The target is ubiquitin-like small modifier protein 1 from Candidatus Binatus sp.: MSIAMVFHLPSALRRFAGDNEVVEMGLALDVRMTISDAFVMLGGDYPAIRQRVLDDQNNIRRHVNVFVNGENVRFMQGGQTQVSNDSEVWIYPALSGG

The starting binder is a nanobody: QVQLQESGGGLVQAGGSLRVSCAASGRTISDFVMAWFRQAPGKEREFLAAMFPLGSTDYGDSVRGRFTISRDYAKNSVDLQLDGLRPEDTAVYYCAAVDPLQGKSVKDGKAYWGQGTQVTVSS

Co-folded model of the target and the binder:
């Protein structure tokens, strides 16, 4: 059984992931990557989610909040915050106030 | 489809350096997680280094600080600089590419592999 990075989606994004509240992503490798790269990888299956989280320069959009293991990445290394296959990611875009 | 060809292997004395290269064709390397592995006879394949699409990197513990992964978009290649080589680094070095856009691989490490290049470190 592979360990997978878990992305918890706000209601506004679930329609782009088959109405799932949670999507999983992982490599067979035990490697670390930045959260920005994690969203690029996630965009392979869920391009609309990537587009709503990352801007055209692959930075996290200013009105999107991303938490990794309970901490907002803005108080860490931002888009350069390291994550792994067992990290939990929570997304709160500004449009997700519902 | 992407095809990978490793090169740059050879014989080097302990303490020396070598640069192995992985040339990709068919698709751009920025579409993939590019990784290097090695395998010595009688041993399991060992992860060495990975380069993610936006440039983040990670290394296996046995080579951290000695090996450096880099990429060259003009040549569509990913290189591994091997410094401080030891006889235990003797192995076939393999390049691999994992495509996140194929949709089937987020939990499964299906990869495209090169044929490998031999690195031999003499004492």
């Amino acid at each position: 059984m592979s360990i997978a990075m878990v992305f918890h989606l706000p209601s506004a994004l679930r329609r782009f992931a088959g109405d799932n509240e949670v999507v999983e992503m992982g490599l067979a490798l035990d490697v670390r990557m930045t959260i920005s790269d994690a969203f690029v990888m996630l965009g392979g299956d869920y391009p609309a989610i990537r587009q709503r989280v990352l801007d055209d320069q692959n930075n996290i959009r200013r009105h999107v909040n991303v938490f990794v293991n309970g901490e907002n990445v803005r108080f860490m290394q931002g888009g350069q915050t390291q994550v792994s296959n067992d990290s939990e990611v929570w997304i709160y875009p500004a449009l997700s106030g519902g | 489809q992407v095809q990978l060809q490793e090169s740059g292997g050879g014989l080097v004395q302990a303490g020396g350096s070598l640069r192995v290269s992985c040339a990709a064709s068919g698709r751009t390397i920025s579409d993939f997680v590019m990784a290097w592995f090695r395998q010595a006879p009688g041993k399991e394949r060992e992860f060495l280094a990975a380069m993610f699409p936006l440039g983040s990197t990670d290394y296996g513990d046995s080579v951290r600080g000695r090996f450096t992964i880099s990429r060259d978009y003009a040549k569509n290649s990913v290189d591994l600089q091997l410094d401080g080589l030891r006889p235990e680094d003797t192995a076939v070095y393999y390049c691999a590419a994992v495509d996140p856009l194929q949709g089937k691989s987020v939990k499964d490490g299906k990869a495209y592999w090169g044929q490998g290049t031999q690195v031999t470190v003499s004492s």

The site spans a target helix carrying D37, V40, M41, G44 and D45, a strand from V23 to M25, and the loop between them. The binder's CDR2 lies near target D37, its CDR3 near target G44, and its framework against the loop. Numbering is sequential along each chain. All structures are computed, and each outcome comes from comparing predicted interfaces, not from measurement.

## Trial 1: Positions 103, 104 and 106

The binder changes G to V at position 103, K to T at 104 and V to P at 106. G103 and K104 graze target D45, and V106 grazes target G26. Predicted affinity decreases relative to the starting design, which remains the current lead. No reliable pose emerges to explain why.

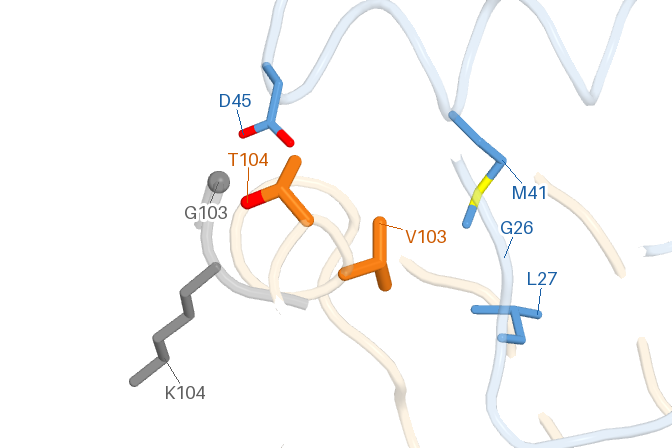
K to T at 104 and G to V at 103 on the earlier pose, with old side chains gray, new ones orange, and target G26, L27, M41 and D45 blue. Dashes in these pictures mark polar contacts in a single prediction; the text goes by what most predictions agree on, which may be fewer bonds.

## Trial 2: Alanine at 101

L to A at position 101 joins G to V at 103 and V to P at 106. L101 rests against target G44, while the other two skim target D45 and G26. The modelled interaction gets weaker. The binder's placement is uncertain, so its new contacts are unknown.

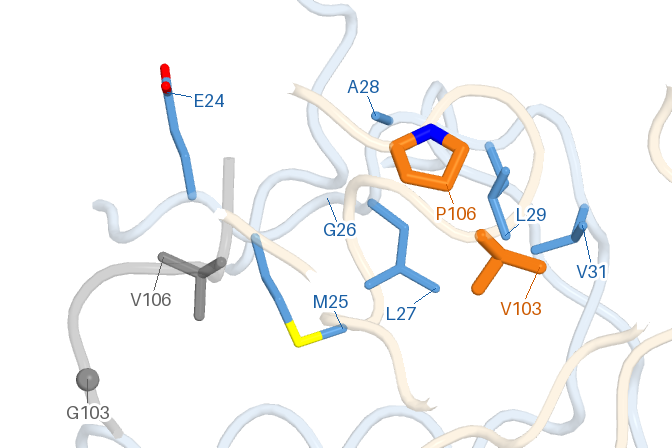
V to P at 106 and G to V at 103, overlaid on the earlier pose near target E24 to L29.

## Trial 3: Arginine at 101

The same residues, near target G44, D45 and G26, now change L to R at position 101, G to A at 103 and V to T at 106. Predicted affinity decreases, again without a dependable structure to interpret.

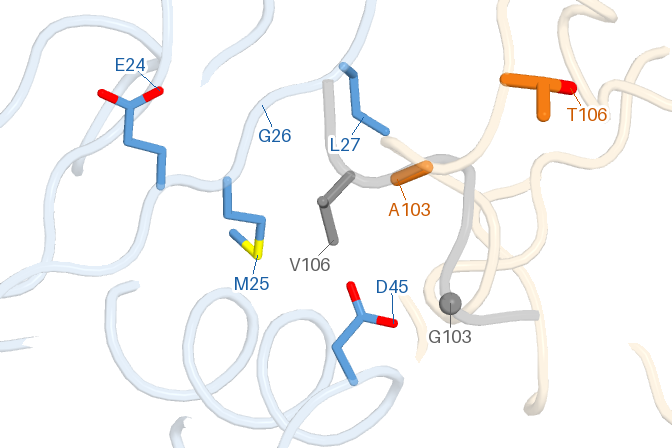
G to A at 103 and V to T at 106, overlaid on the earlier pose near target G26 and D45.

## Trial 4: Positions 53, 54 and 101

The mutations are P to I at position 53, L to Q at 54 and L to E at 101. P53 meets target V40, and L101 target G44. L54 lies against target S36, D37, V40 and N58, with a backbone hydrogen bond to D37. The modelled interaction gets much weaker. No pose can be trusted, though losing nonpolar packing along the helix is a plausible cause.

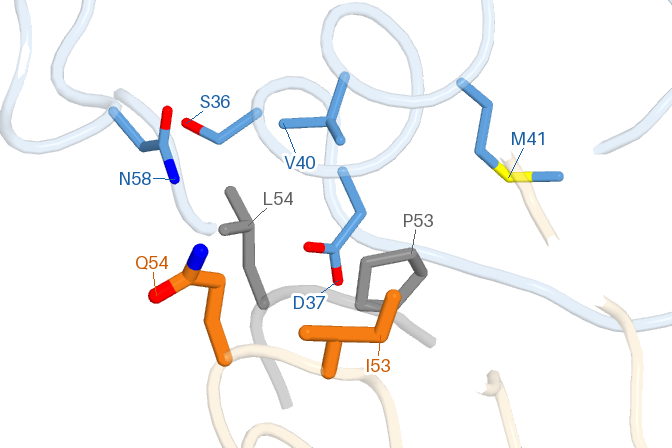
L to Q at 54 and P to I at 53, beside target S36, D37, V40 and N58.

## Trial 5: Positions 53, 104 and 106

Next come P to R at position 53, K to R at 104 and V to T at 106. P53 sits against target V40, while the others brush target D45 and G26. Predicted affinity decreases sharply, and the pose is unresolved. Both large losses so far replace P53, suggesting that it matters.

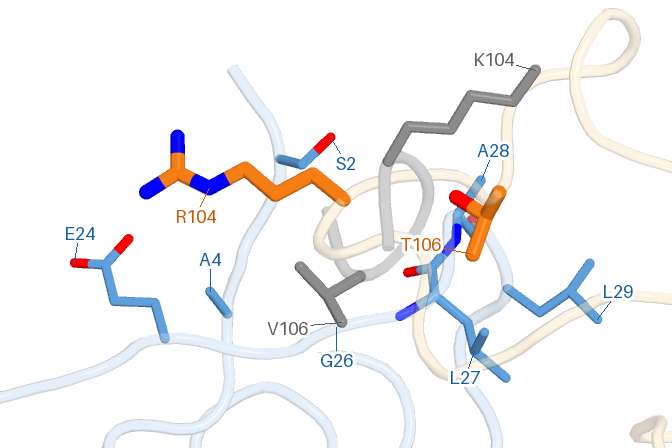
V to T at 106 and K to R at 104, overlaid on the earlier pose near target A4, E24 and G26.

## Trial 6: Positions 101, 104 and 105

This trial changes L to R at position 101, K to T at 104 and S to P at 105. L101 contacts target G44, while K104 and S105 only just reach target D45 and G26. The modelled interaction gets stronger, and this variant becomes the current lead.

T104 hydrogen-bonds to target D45 through both backbone and side chain. R101 grazes target G44, and P105 target G26, L27 and M41. Threonine's hydroxyl suits a carboxylate, and proline may stiffen CDR3. Since T104 and R101 each appeared in a rejected set, the benefit may depend on P105 or on the combination.

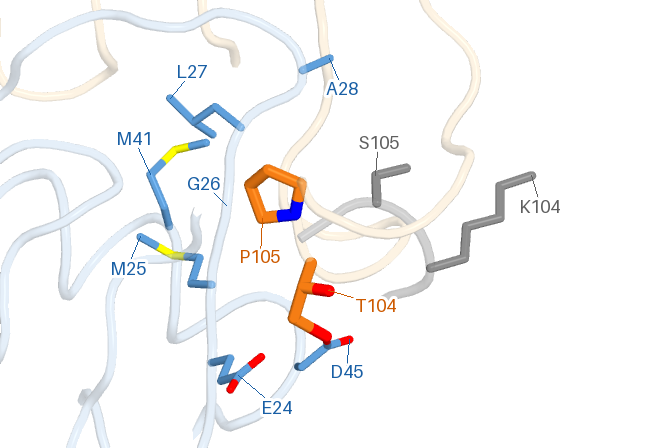
S to P at 105 and K to T at 104, near target G26, L27, M41 and D45.

## Trial 7: Positions 33 and 103

V to A at position 33 shortens a side chain touching target M41, and G to V at 103 adds one where glycine skimmed target D45. Predicted affinity increases, so both mutations carry forward.

The pose shifts. A33 still meets target M41, while V103 nestles against target M25, G26 and L27 and forms a hydrogen bond between its backbone and that of G26. Binder R101, T104 and V106 gain packing on target G44, Y46 and A4, respectively, though binder F52 leaves target M41 and binder D58 leaves target V31. Closer seating of CDR3 probably outweighs those losses. V103 also appeared in trials 1 and 2, so context seems to matter.

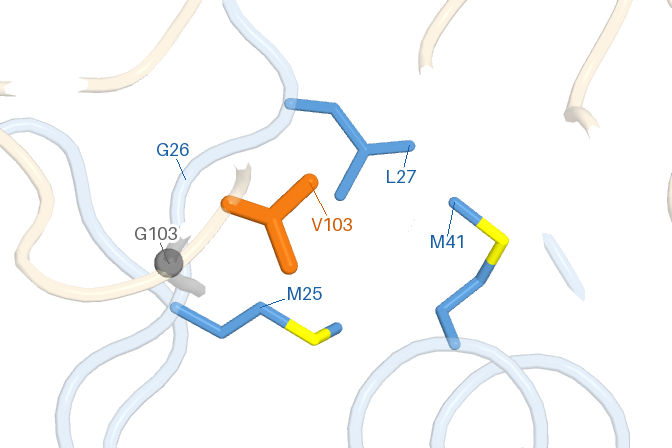
G to V at 103 beside target M25, G26, L27 and M41, with the old binder laid onto the new pose.

## Trial 8: Positions 53, 56 and 110

The mutations are P to N at position 53, S to K at 56 and K to I at 110. P53 covers target V40 and M41, S56 hydrogen-bonds to target D37, and K110 brushes target L27 and A28. The modelled interaction gets far weaker. Without a reliable pose, disruption of CDR2's fit to the helix is only an inference.

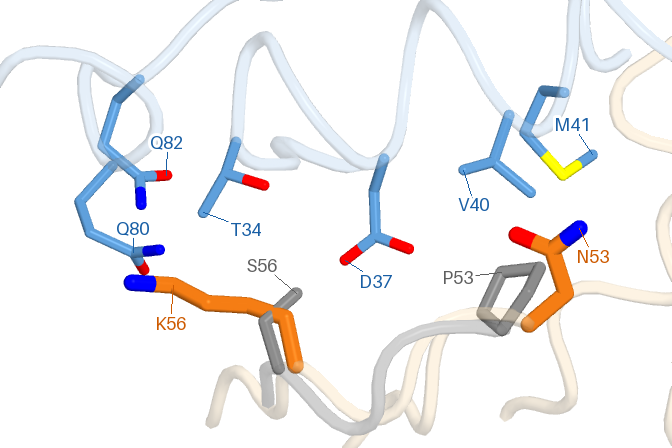
S to K at 56 and P to N at 53, overlaid on the earlier pose near target T34, D37 and V40.

## Trial 9: Positions 101 and 104

R to H at position 101 comes with T to A at 104. R101 rests on target G44, while T104 touches target M25 and Y46 and hydrogen-bonds to D45. Predicted affinity decreases.

H101 keeps the packing on target G44 and adds a hydrogen bond to its backbone, and binder D58 gains packing on target R32. A104, however, offers only a backbone bond to target D45. Losing threonine's hydroxyl and packing is the likelier cost.

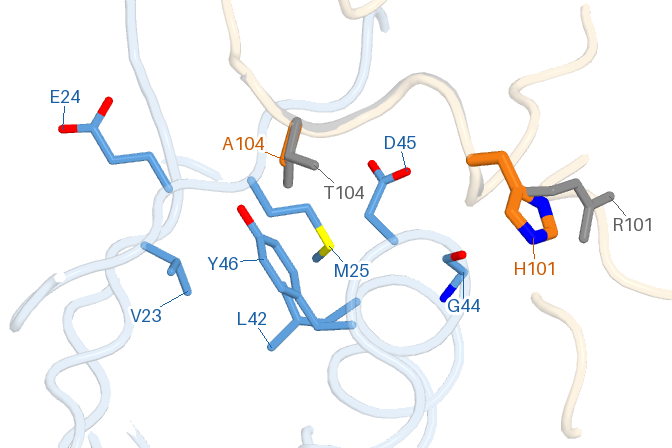
T to A at 104 and R to H at 101, near target M25, G44, D45 and Y46.

## Trial 10: Positions 98 and 106

V to I at position 98 is paired with V to P at 106. V98 contacts target L27 and L29, and V106 target A4, E24, M25 and G26. The modelled interaction gets stronger, making this the current lead.

I98 also reaches target A28, while P106 has no consistent contact in this model. Extra nonpolar bulk or a stiffer loop may help, but the contacts alone do not explain the gain.

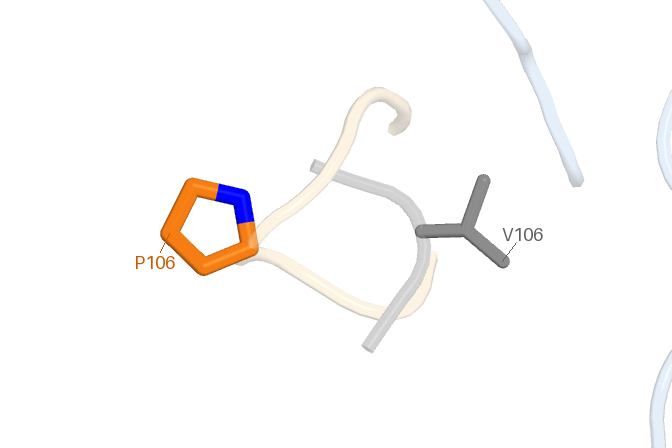
V to P at 106, with the old binder laid onto the new pose and no target residue close enough to draw.

## Trial 11: Positions 100 and 102

Here the binder changes P to V at position 100, which lies against target M41, and Q to R at 102, which grazes target D45. A large decrease in predicted affinity follows.

Both new residues keep those contacts, yet binder I98 loses target L27 and L29, and binder R101 loses target G44. The proline may have held CDR3 in a shape that positions its neighbours.

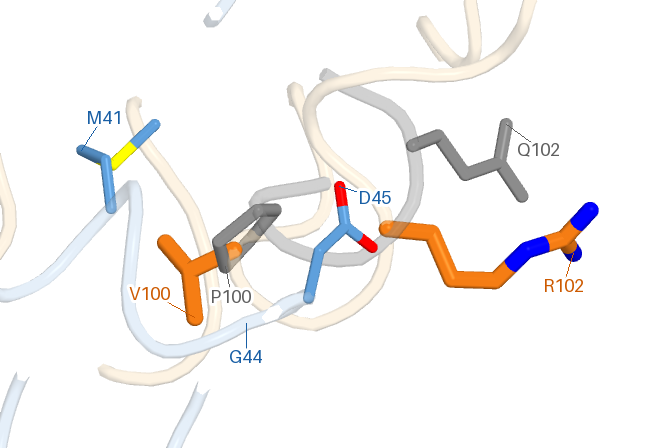
P to V at 100 and Q to R at 102, beside target M41, G44 and D45.

## Trial 12: Positions 53 and 101

P to K at position 53 and R to W at 101 replace residues touching target V40 and M41, and target G44, respectively. The modelled interaction gets much weaker.

K53 keeps the packing and adds a backbone hydrogen bond to target D37, but the pose shifts and W101 lies on target L27. Binder S56 loses its packing on target T34, and binder V103 loses target M25 and its bond to G26. The larger side chains may unseat both loops.

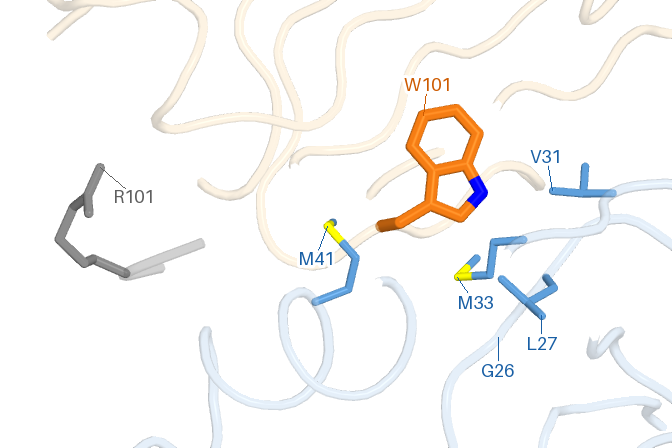
R to W at 101 near target L27, M33 and M41, with the old binder laid onto the new pose.

## Trial 13: Positions 29, 32 and 111

The mutations are I to V at position 29, F to Y at 32 and A to I at 111. The first two lack regular target contact, and A111 just reaches target A28. Predicted affinity increases, and all three enter the current lead.

I111 now packs against target A28, and binder F52 regains target M41. Better nonpolar coverage is the simplest explanation, although V29 and Y32, still without consistent contacts, could act indirectly.

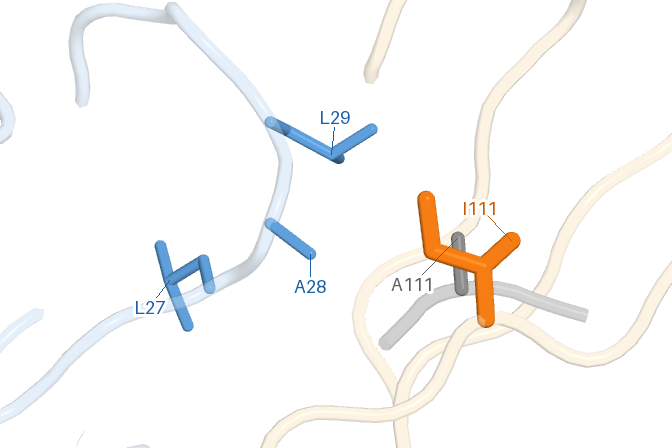
A to I at 111, beside target L27, A28 and L29.

## Trial 14: Positions 55, 56 and 98

This trial changes G to H at position 55, S to H at 56 and I to F at 98. G55 skims target D37, and I98 meets target L27 and L29. S56 touches target T34, hydrogen-bonds to its backbone, and bonds to target D37 through both backbone and side chain. Predicted affinity decreases greatly.

H55 and F98 keep the old contacts. H56 packs against target M33 and T34 and bonds to the backbone of R32, but serine's hydrogen bonds are gone. Binder F52 and D58 lose packing on target M41 and R32, respectively. A ring probably cannot fit where the small hydroxyl did.

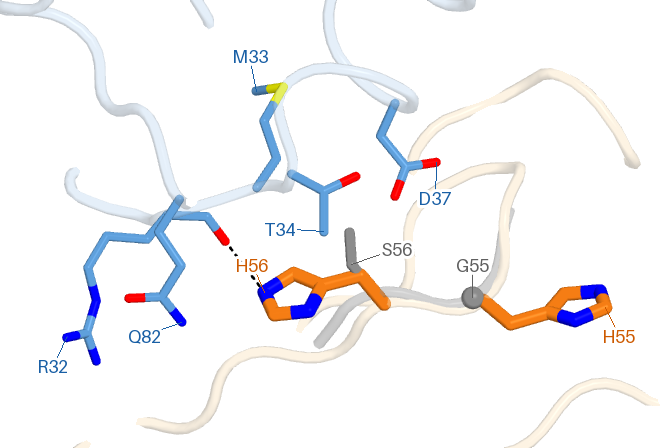
S to H at 56 and G to H at 55, near target R32, M33, T34 and D37.

## Trial 15: Positions 52, 105 and 109

F to Y at position 52 accompanies P to V at 105 and G to P at 109. F52 sits among target L27, V31, M33, D37 and M41, while the others brush target E24 and G26. The modelled interaction gets far weaker.

Y52 keeps the same neighbours. V105 bonds to the backbone of target E24, P109 meets target L27 and A28, and binder K107 forms a salt bridge with target D45. Binder P100 loses target G44, and P106 loses target A4 and E24. These exchanges do not clearly explain the result. A hydroxyl in a mostly nonpolar patch, or strain from relocating a proline, could be responsible.

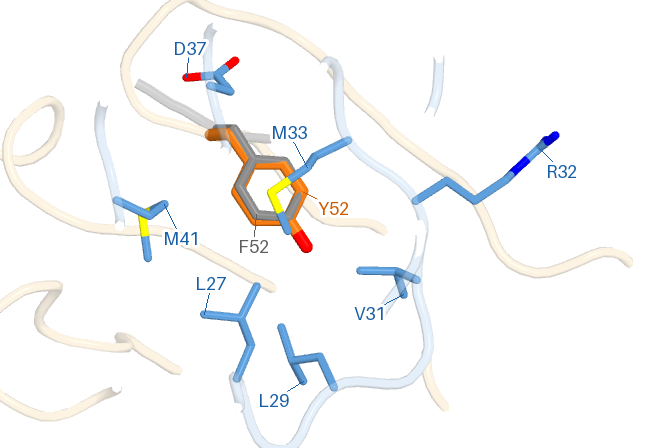
F to Y at 52, among target L27, V31, M33, D37 and M41.

## Trial 16: Positions 56 and 58

The mutations are S to K at position 56 and D to W at 58. S56 hydrogen-bonds to target T34 and D37, while D58 forms a salt bridge with target R32 and bonds to its backbone. Predicted affinity decreases steeply.

K56 merely rests on target T34, and W58 on target V31 and R32. The pose shifts, taking binder P100 off target G44 and binder V103 off target M25 and its bond to G26. Bulk apparently cannot replace well-placed polar groups here.

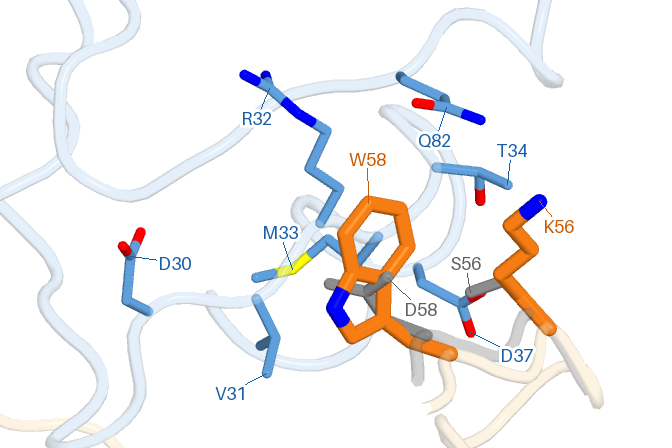
S to K at 56 and D to W at 58, near target V31, R32, T34 and D37.

## What this target wants

The best design comes from trial 13 and includes the mutations of trials 6, 7 and 10. Its predicted affinity is far higher than the starting design's.

Its sequence is: QVQLQESGGGLVQAGGSLRVSCAASGRTVSDYAMAWFRQAPGKEREFLAAMFPLGSTDYGDSVRGRFTISRDYAKNSVDLQLDGLRPEDTAVYYCAAIDPRQVTPPKDGKIYWGQGTQVTVSS

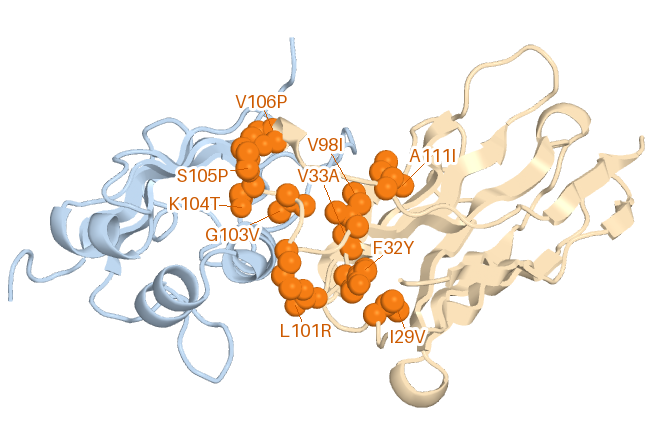
The final complex, with the target pale blue, the binder pale orange and side chains that differ from the start as orange spheres.

Every trial combines mutations, so preferences at single positions are inferences. In and beside CDR2, the predictions favor keeping the original residues: nonpolar F52 and L54, rigid P53 against target V40 and M41, a small hydroxyl at 56 for target T34 and D37, and a carboxylate at 58 for target R32.

In CDR3, they favor branched nonpolar side chains at 98, 103 and 111 along target M25 to L29, and threonine at 104 for target D45. Prolines at 100, 105 and 106 may hold that arrangement together.

The changes to avoid are those found in the largest predicted losses, especially replacing P53 or P100, enlarging S56, removing the charge at 58, and adding polar groups at 52 or 54.